How can a protein grip a surface where the protruding side chains are mostly flexible and polar? This site on thiamine-monophosphate kinase from Gammaproteobacteria posed that problem: glutamines and charged residues bordered a patch of glycines and nonpolar groups. Covering nonpolar surface releases water favorably, but a buried polar group needs a new partner.

The target sequence was: MQRHLLPLSSEFDIISQYFTFSTVGENGLGVGDDAAIFEAIPGTSNEQAPALHAPRIVAACDTLLSGVHFPADASGGDVAHRSLAVNLSDFAAMGAQPQWLLLSLCLPDNNQQWLQQFSACLSALCADFDLRLIGGDTTRGPLAVTFTVLGALPAFAGVTGYLARSGASAGEDLWLSGSLGAAAAWLALHSGQLPAGTNLSIDSAALSELRQHFYSPTPRLALGQGLLGTASSAIDISDGLLADASHLAKSSCVSLQINGDSLPCHAVLTEYASSNAVRAWMLAGGDDYELLFTAPAEARERVQQVAHQAQVPVSRIGCVVADSSANRVELRGDGWHWPERTGYRHF

The starting binder, an 88-residue minibinder, was: MEKTIKKGEDEATVFELRDKLSVLLFFKGKGFIPFINMTAEQAKIAVEYADAFANSGKFTEEQRELIREAFEELEKFAEELEKKLKEK

The predicted pose of the binder on its target:
């Protein structure tokens, strides 16, 4: 008899309810973070020789579905780029270096032109990121792309590190990389699904820039690695700023204050930054794949130096405060409103 | 405490944050190589492996020297951190 659970309202609730029956060991991360971390050789801790450590494996897995995660008319190249970049963003949020990937590809037909575009783009990306496609599966069915990305955390003198969604402390700064809203804006313009009263005049060059953010987001791998030792927690922005901030706050047992006027708007949208549509896209539109992270206030100059070296702008958008069980994320600023939806949900 | 060592476009930052020590190497073209959140004892162990690490990769001699200098500073920071913690 299936149990009826009234609060099960998201894919996160499904995972926590049904798929938490295993552990990955004392020094790993399992279900509930951006990636899993586990020992390459189980049970290799040796109290007689504690300097002997096996490397740990970071693993992340995401599935993208035609008509759900990308428009059905997307080219093979666009699908390859978007599907890989989304998976690599999980690694960026952990501060990890991806090394290998597996591809599970579900195809409705043998469209050779589409497959040539897909494979050519994937091959170029693998060369660019020094990734190796080491296996996978191809089956018939609706178009779906699943990448499983793997990397090793090196064991140097027994000390390795990663970023997690947990670890934020009251008094810390809240930081965001890059800008918000471009991917959501493109999708809304492309689909013709603009909120009522929205009046945007976007030329074809600007529309192409927005499109690039949707299909070709830049995974923040260098920034994530450079933040190791400095950032106390991190998450990538996938479902929307407010939704992903709520995940970080919950995992860290803190509350976050976000200053709306400090949020980085994409340059193409800046002329319209006060419009309700643009603000809703920035807060809840999703698909930005920037890093949201916390760091001690004493580390502000180091955060900026790391960002310069990674060639990624960062903005201080708020702060960490003591946990308030009633409201984990507070949005501040005149004209900034909670949107009707705060992020993407499957269920 | 913090020290940055620069050699051309490459650099290393050795720092202490919340009683933990880190070395963050940055090589133009390779990116970041982090060694983070070490206790003073762990930092001293890491210093013992510095030459092996410097010789294990495709580093230029200038980059190897940067690595060695960074881990020499880490050892000094470890001694300073131990002194700081004993005064508490």
């Amino acid at each position: 008899m299936q149990r009826h659970l009234l609060p099960l309202s998201s894919e996160f609730d499904i995972i926590s309810q049904y798929f938490t029956f295993s552990t990955v060991g004392e020094n790993g991360l399992g279900v509930g973070d951006d990636a899993a971390i586990f020992e390459a050789i189980p049970g290799t801790s040796n109290e007689q020789a504690p300097a002997l450590h096996a490397p740990r494996i970071v693993a992340a897995c995401d599935t993208l579905l035609s008509g759900v995660h990308f428009p059905a008319d997307a080219s093979g190249g666009d699908v390859a780029h978007r599907s890989l970049a989304v998976n690599l963003s999980d690694f960026a949020a952990m501060g990890a270096q991806p090394q290998w990937l597996l591809l599970s590809l579900c195809l409705p037909d043998n469209n050779q032109q589409w497959l040539q575009q897909f494979s050519a783009c994937l091959s170029a990306l693998c060369a660019d990121f020094d990734l190796r496609l080491i296996g996978g599966d191809t089956t018939r069915g609706p178009l779906a792309v699943t990448f499983t990305v793997l990397g090793a955390l090196p064991a140097f003198a027994g000390v390795t590190g990663y970023l997690a969604r947990s670890g934020a402390s009251a008094g810390e700064d809240l930081w965001l990389s890059g800008s918000l809203g471009a991917a959501a804006a493109w999708l809304a313009l492309h689909s013709g699904q603009l909120p009522a009263g929205t009046n945007l005049s976007i030329d074809s060059a600007a529309l192409s820039e927005l499109r690039q953010h949707f299909y070709s987001p830049t995974p923040r791998l260098a920034l994530g690695q450079g933040l190791l030792g400095t950032a106390s927690s991190a998450i990538d922005i996938s479902d929307g700023l407010l939704a992903d901030a709520s995940h970080l706050a919950k995992s860290s047992c803190v509350s976050l204050q976000i200053n709306g006027d400090s949020l980085p708007c994409h340059a193409v949208l800046t002329e319209y930054a006060s419009s309700n549509a643009v603000r809703a896209w920035m807060l809840a539109g999703g698909d930005d794949y920037e890093l949201l992270f916390t760091a001690p206030a004493e580390a502000r100059e180091r955060v900026q130096q790391v960002a310069h070296q990674a060639q990624v702008p960062v903005s201080r958008i708020g702060c960490v405060v003591a946990d308030s069980s009633a409201n984990r994320v507070e949005l501040r600023g005149d004209g900034w409103h909670w949107p009707e939806r705060t992020g993407y949900r499957h269920f | 405490m913090e020290k940055t060592i620069k050699k051309g476009e490459d650099e290393a930052t050795v720092f202490e944050l919340r009683d933990k020590l880190s070395v963050l190497l940055f090589f133009k073209g390779k990116g970041f190589i982090p060694f983070i959140n070490m206790t003073a004892e762990q930092a001293k162990i890491a210093v013992e492996y510095a030459d092996a690490f410097a010789n294990s990769g495709k580093f230029t001699e200038e980059q190897r020297e940067l690595i060695r200098e960074a881990f020499e500073e880490l050892e000094k920071f470890a001694e300073e951190l131990e002194k700081k913690l004993k005064e508490k």

All structures and effects here were computed, and none was confirmed by experiment. Each design was made from the reference, the best binder so far, and compared with it.

The first change, Q42I, replaced a glutamine in the binder's first helix that lay against target Val159. It was expected to leave affinity intact, so the starting binder remained the reference. Isoleucine met target Pro50 instead, and binder Met38 also left Val159, suggesting that those contacts were replaceable.

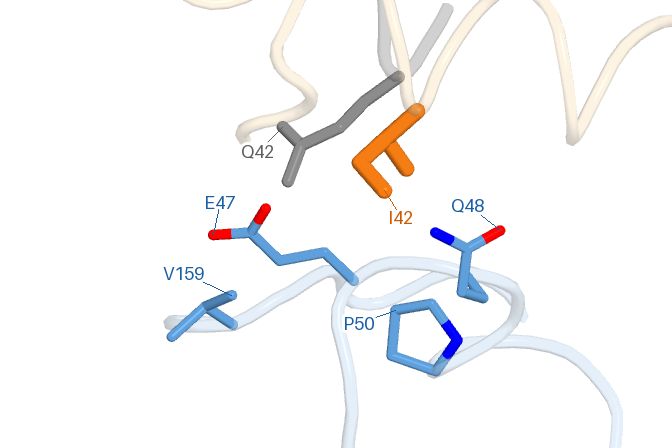
Q42I is shown near target Pro50 and Val159, with the old side chain gray, the new one orange and target residues blue. Throughout, dashed lines are the polar contacts of just the one model drawn; the text goes by what most predictions agree on, which may be fewer bonds.

Next came F26H, P34F and A46G, at binder positions that touched target Gln309, Leu228 and Phe156, respectively. Together they made a poorer predicted binder than the reference. Phe34 kept Leu228 and reached target Pro154 and Gly161, but His26 had no lasting partner and Gly46 only grazed Phe156. Lost packing or a helix loosened by glycine could have been responsible.

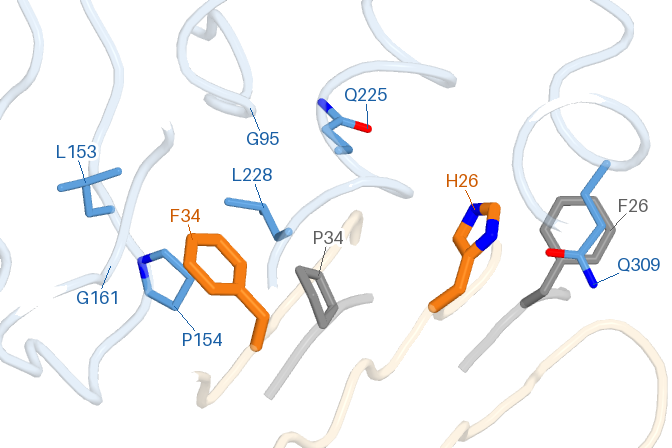
P34F and F26H are shown with target Pro154, Gly161, Leu228 and Gln309.

L24Y changed a leucine in the binder's third strand that rested on target Gly226. Predicted affinity fell sharply. Tyrosine still touched Gly226, so the contacts alone did not explain the loss. Glycine lets a partner approach the backbone closely, and the larger, more polar ring may have fitted poorly there.

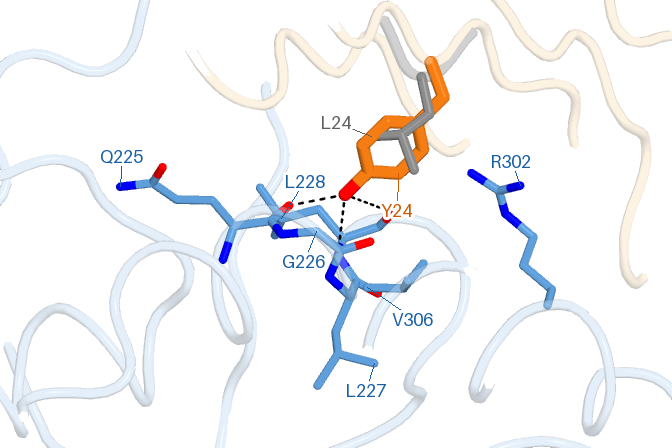
L24Y is shown beside target Gln225, Gly226 and Val306.

F35Y added a hydroxyl to a ring in the binder's fourth strand that leaned on target Phe156. Binding was expected to hold, and the reference stayed. Tyrosine preserved the contact, presumably because the ring did the work.

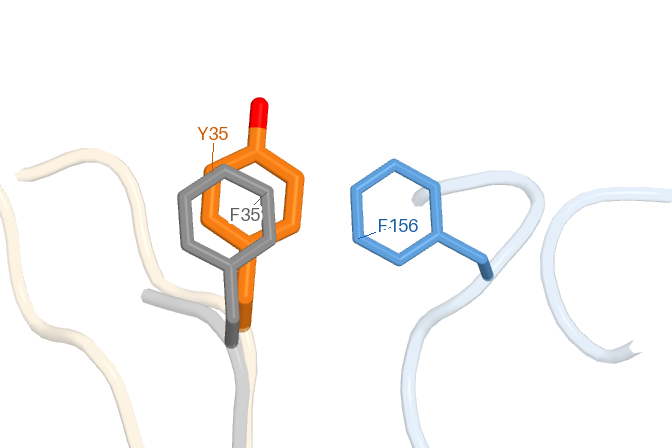
F35Y is shown beside target Phe156.

F15Q removed a ring in the binder's second strand that covered target Gly229 and Arg302. The modelled association was weaker than in the reference. Glutamine hydrogen-bonded to target Thr230 and the Gly229 backbone, while Arg302 gained a hydrogen bond from binder Thr13 and lost its salt bridge to binder Glu2. Hydrogen bonds must compete with water, and these probably could not repay the losses.

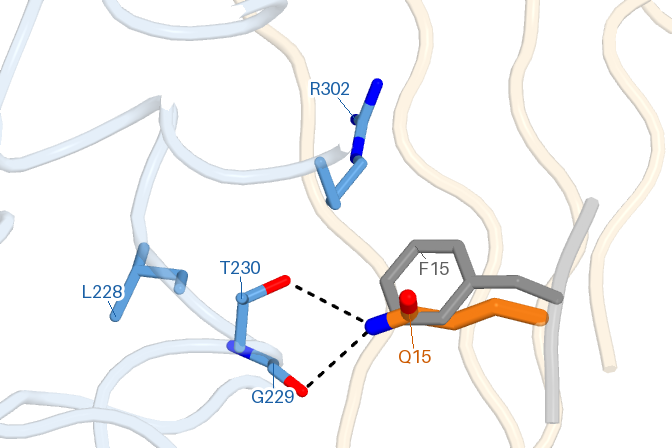
F15Q is shown with target Gly229, Thr230 and Arg302.

F53L, in the binder's first helix, replaced another ring touching target Phe156. It was expected to preserve affinity and was not adopted. Neither Leu53 nor binder Tyr49 now held Phe156, while binder Arg18 gained a salt bridge to target Glu298. Either the lost contacts mattered little or the gain offset them.

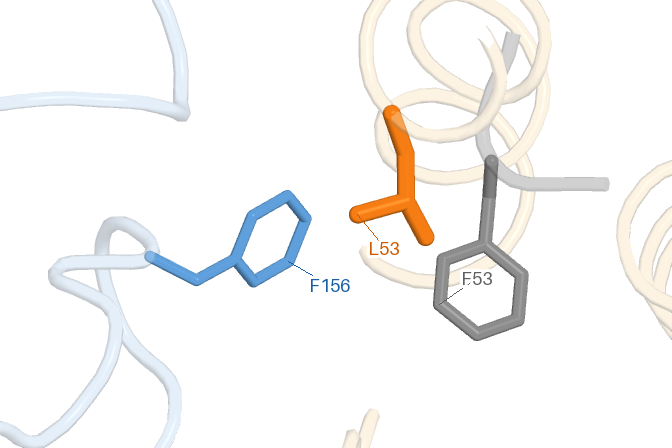
F53L is shown near target Phe156.

The next design combined F15Y, L17I and F32Y. Binder Phe15 had covered target Gly229 and Arg302, Leu17 had met target Pro296 and Glu298, and Phe32 had spanned target Ala222, Gln225, Gly226 and Gln309. The result was a poorer predicted binder. Tyr15 added a hydrogen bond to the target's Leu228 backbone and Ile17 traded Glu298 for Thr230, but Tyr32 retained only Gln225. That retreat was a plausible cause, although no change was isolated.

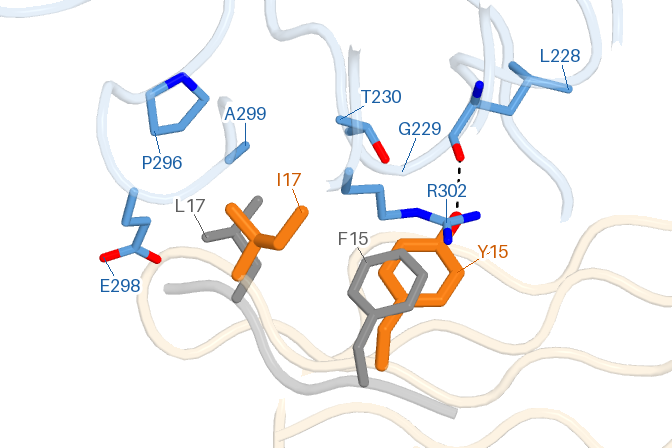
L17I and F15Y are shown with target Leu228, Gly229, Thr230, Pro296 and Arg302.

L17H put a polar ring where the binder's leucine had touched target Pro296 and Glu298. Computed affinity fell. Histidine kept only Pro296, and binder Arg18 slipped off that proline, suggesting that leucine suited its nonpolar ring better.

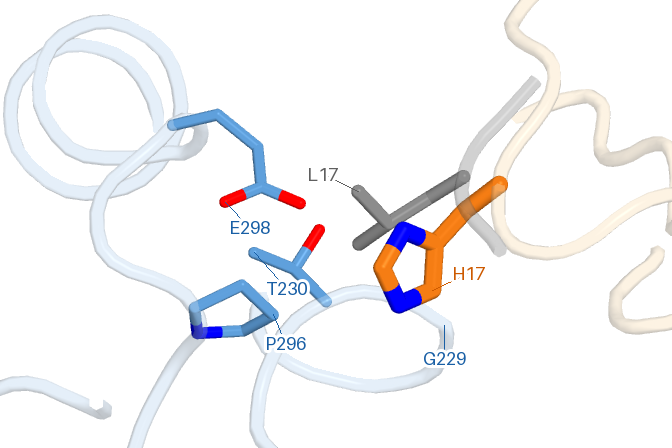
L17H is shown with target Pro296 and Glu298.

R18K altered a binder loop residue that formed a salt bridge with target Glu172 and lay against Pro296. Binding was predicted to hold, leaving the reference in place. Lysine reproduced both interactions, so either positive side chain apparently served.

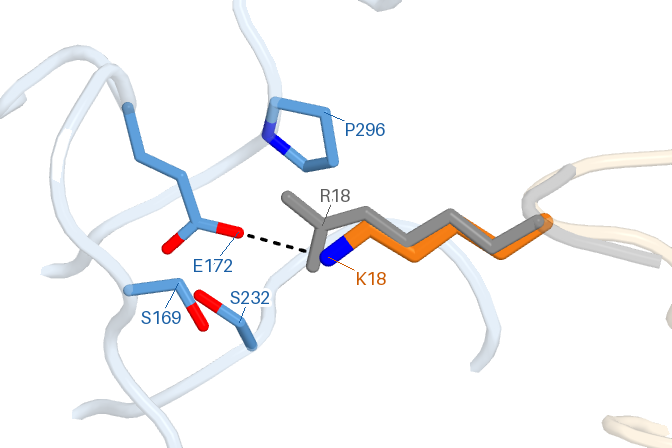
R18K is shown with target Glu172 and Pro296.

E2W, P34Q and Y49L together replaced the binder's salt-bridge partner for target Arg302 and its residues against target Leu228 and Phe156. The predicted association was far weaker. The binder could not be placed reliably, so no new contacts could be read. Losing the charge pair or proline's backbone restraint might have contributed.

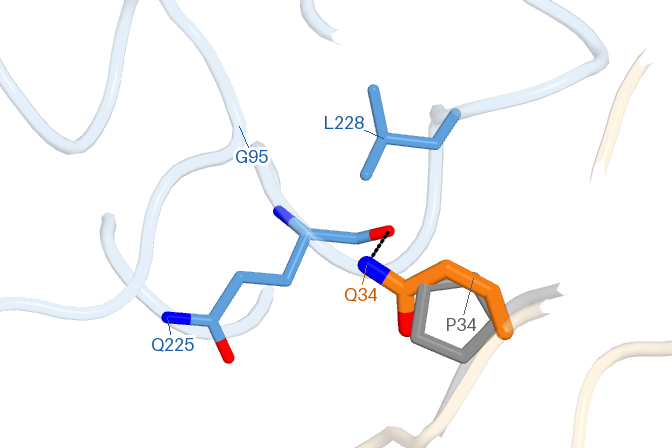
P34Q is shown with target Gly95, Gln225 and Leu228.

E11Y replaced a glutamate in the binder's second strand that hydrogen-bonded to target Gln305 and Gln309. It was expected to raise affinity, and this design became the reference. Tyrosine lay against Gln309, and binder Arg18 gained a salt bridge to target Glu298. A neutral side chain may have been cheaper than a carboxylate to withdraw from water.

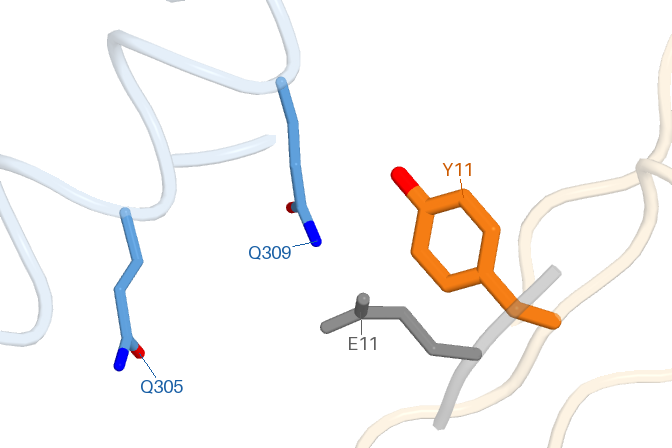
E11Y is shown with target Gln305 and Gln309.

Y11T, F15W and I36V followed. Binder Tyr11 had touched target Gln309, Phe15 had covered target Gly229 and Arg302, and Ile36 had met target Thr160, Gly161, Leu228 and Gly229. The changes made a better predicted binder, and all were carried into the new reference. Thr11 hydrogen-bonded to Gln309, Val36 kept Leu228 and Gly229, and binder Thr13 gained a hydrogen bond to target Gln305. Trp15 preserved the ring contacts while hydrogen-bonding to the Gly229 backbone. That pairing may have helped, but the credit could not be divided.

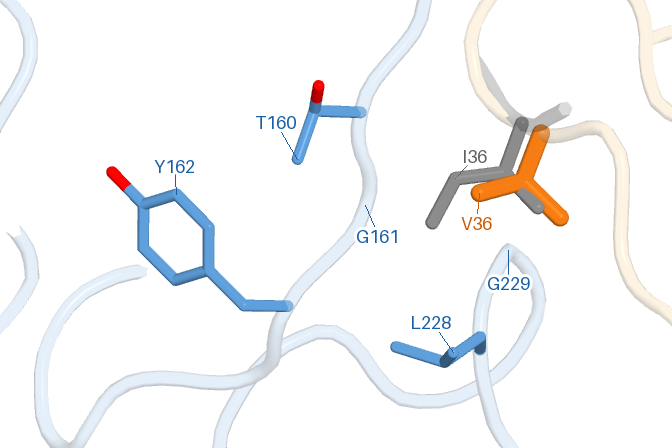
I36V is shown with target Thr160, Gly161, Leu228 and Gly229.

R18Y, F26S and Y49F changed the binder's partners for target Glu172, Gln309 and Phe156, respectively. Predicted affinity fell steeply. Tyr18 touched target Pro296 but offered Glu172 a hydrogen bond in place of a salt bridge, Ser26 scarcely reached Gln309, and Phe49 made no stable contact. Losses of charge and packing probably added up.

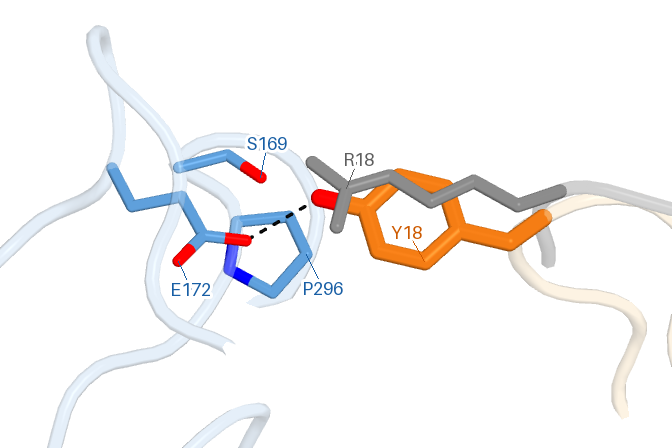
R18Y is shown with target Ser169, Glu172 and Pro296.

L17T, L24F and F32V came next. Binder Leu17 had rested on target Pro296 and Glu298, Leu24 on target Gly226, and Phe32, in this reference, on target Ala222, Gly226, Val306, Gln309 and Ala310. Binding was expected to fall greatly. No trustworthy arrangement emerged, perhaps because the reshaped sheet no longer matched the target helices.

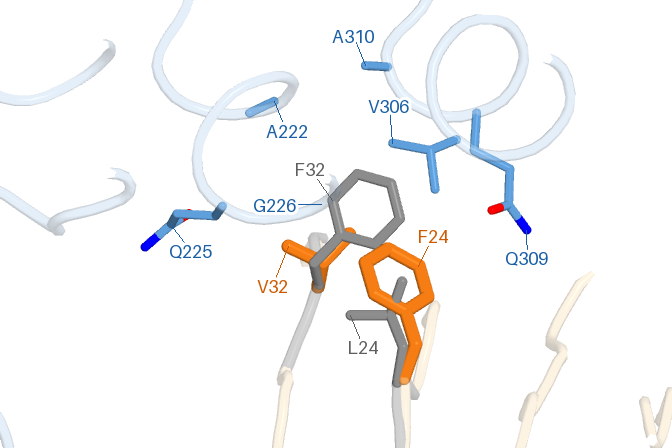
F32V and L24F are overlaid on the reference pose, near target Ala222, Gly226 and Val306.

L24M, P34R and Y49A altered binder residues lying on target Gly226, Leu228 and Phe156. The modelled association was much weaker. Met24 kept Gly226 and Arg34 hydrogen-bonded to the target's Gly95 backbone, but Ala49 only brushed Phe156 and binder Glu2 lost target Arg302. The new bond apparently could not compensate for a disturbed fit.

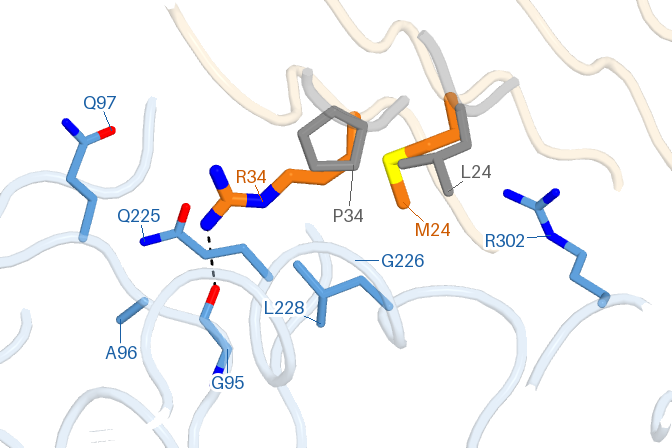
P34R and L24M are shown with target Gly95, Gly226, Leu228 and Arg302.

R18E, L24V and F32A reversed the binder's charge facing target Glu172 and shortened its side chains over target Gly226. They were expected to lower affinity severely. The binder's placement was too uncertain to show contacts, though charge repulsion and lost nonpolar burial were both plausible causes.

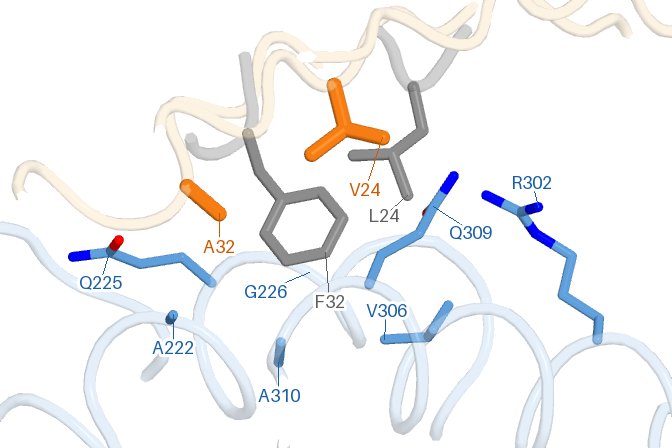
F32A and L24V are overlaid on the reference pose, near target Gly226, Val306 and Ala310.

F32W, M38F and I45A changed the binder's ring between the target helices and its partners for target Val159 and Ala157. They made a far poorer predicted binder. Trp32 hydrogen-bonded to the target's Ala222 backbone but left Val306 and Ala310, Phe38 kept Val159, and Ala45 lost steady contact. The larger ring may have seated badly, though it was not tested alone.

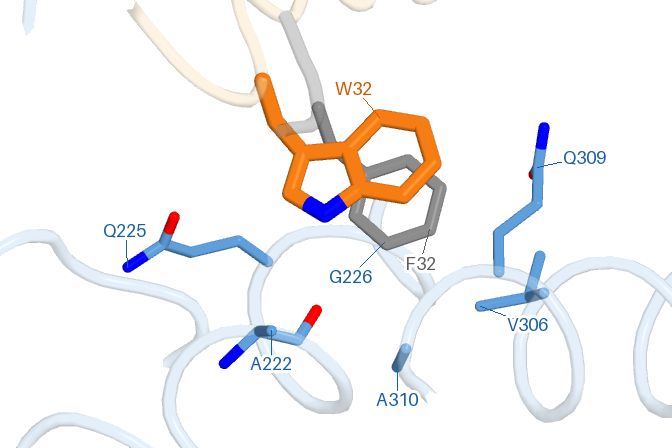
F32W is shown with target Ala222, Gly226, Val306 and Ala310.

The best design overall differed from the start by E11T, F15W and I36V. It was predicted to bind far better, with a confidently modelled interface.

Its sequence was: MEKTIKKGEDTATVWELRDKLSVLLFFKGKGFIPFVNMTAEQAKIAVEYADAFANSGKFTEEQRELIREAFEELEKFAEELEKKLKEK

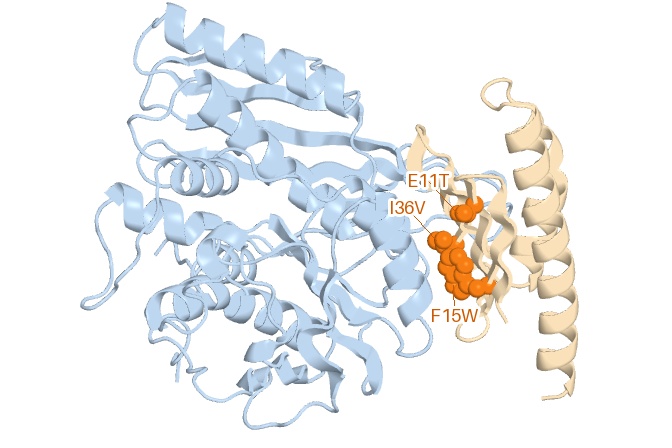
The final complex is shown with the target pale blue, the binder pale orange and the changed side chains as orange spheres.

The predictions favored a closely fitted nonpolar sheet on the binder: Leu24 over target Gly226, Phe32 between the target helices and Leu17 against target Pro296. Every design replacing one of these fared worse, as did those replacing binder Phe26 or Pro34, although only the leucines were changed alone. Binder position 15 favored an aromatic ring over target Gly229 and Arg302, and the best design used tryptophan there, with Val36 also covering Gly229.

Around that center, the predictions favored a neutral residue at binder position 11 facing target Gln309, and were consistent with keeping a positive charge at 18 for target Glu172 and a glutamate at 2 for target Arg302. Binder positions 35, 42 and 53 tolerated the changes tried. The changes to avoid were those that resized the central leucines or Phe32, or gave up nonpolar packing merely to gain a hydrogen bond.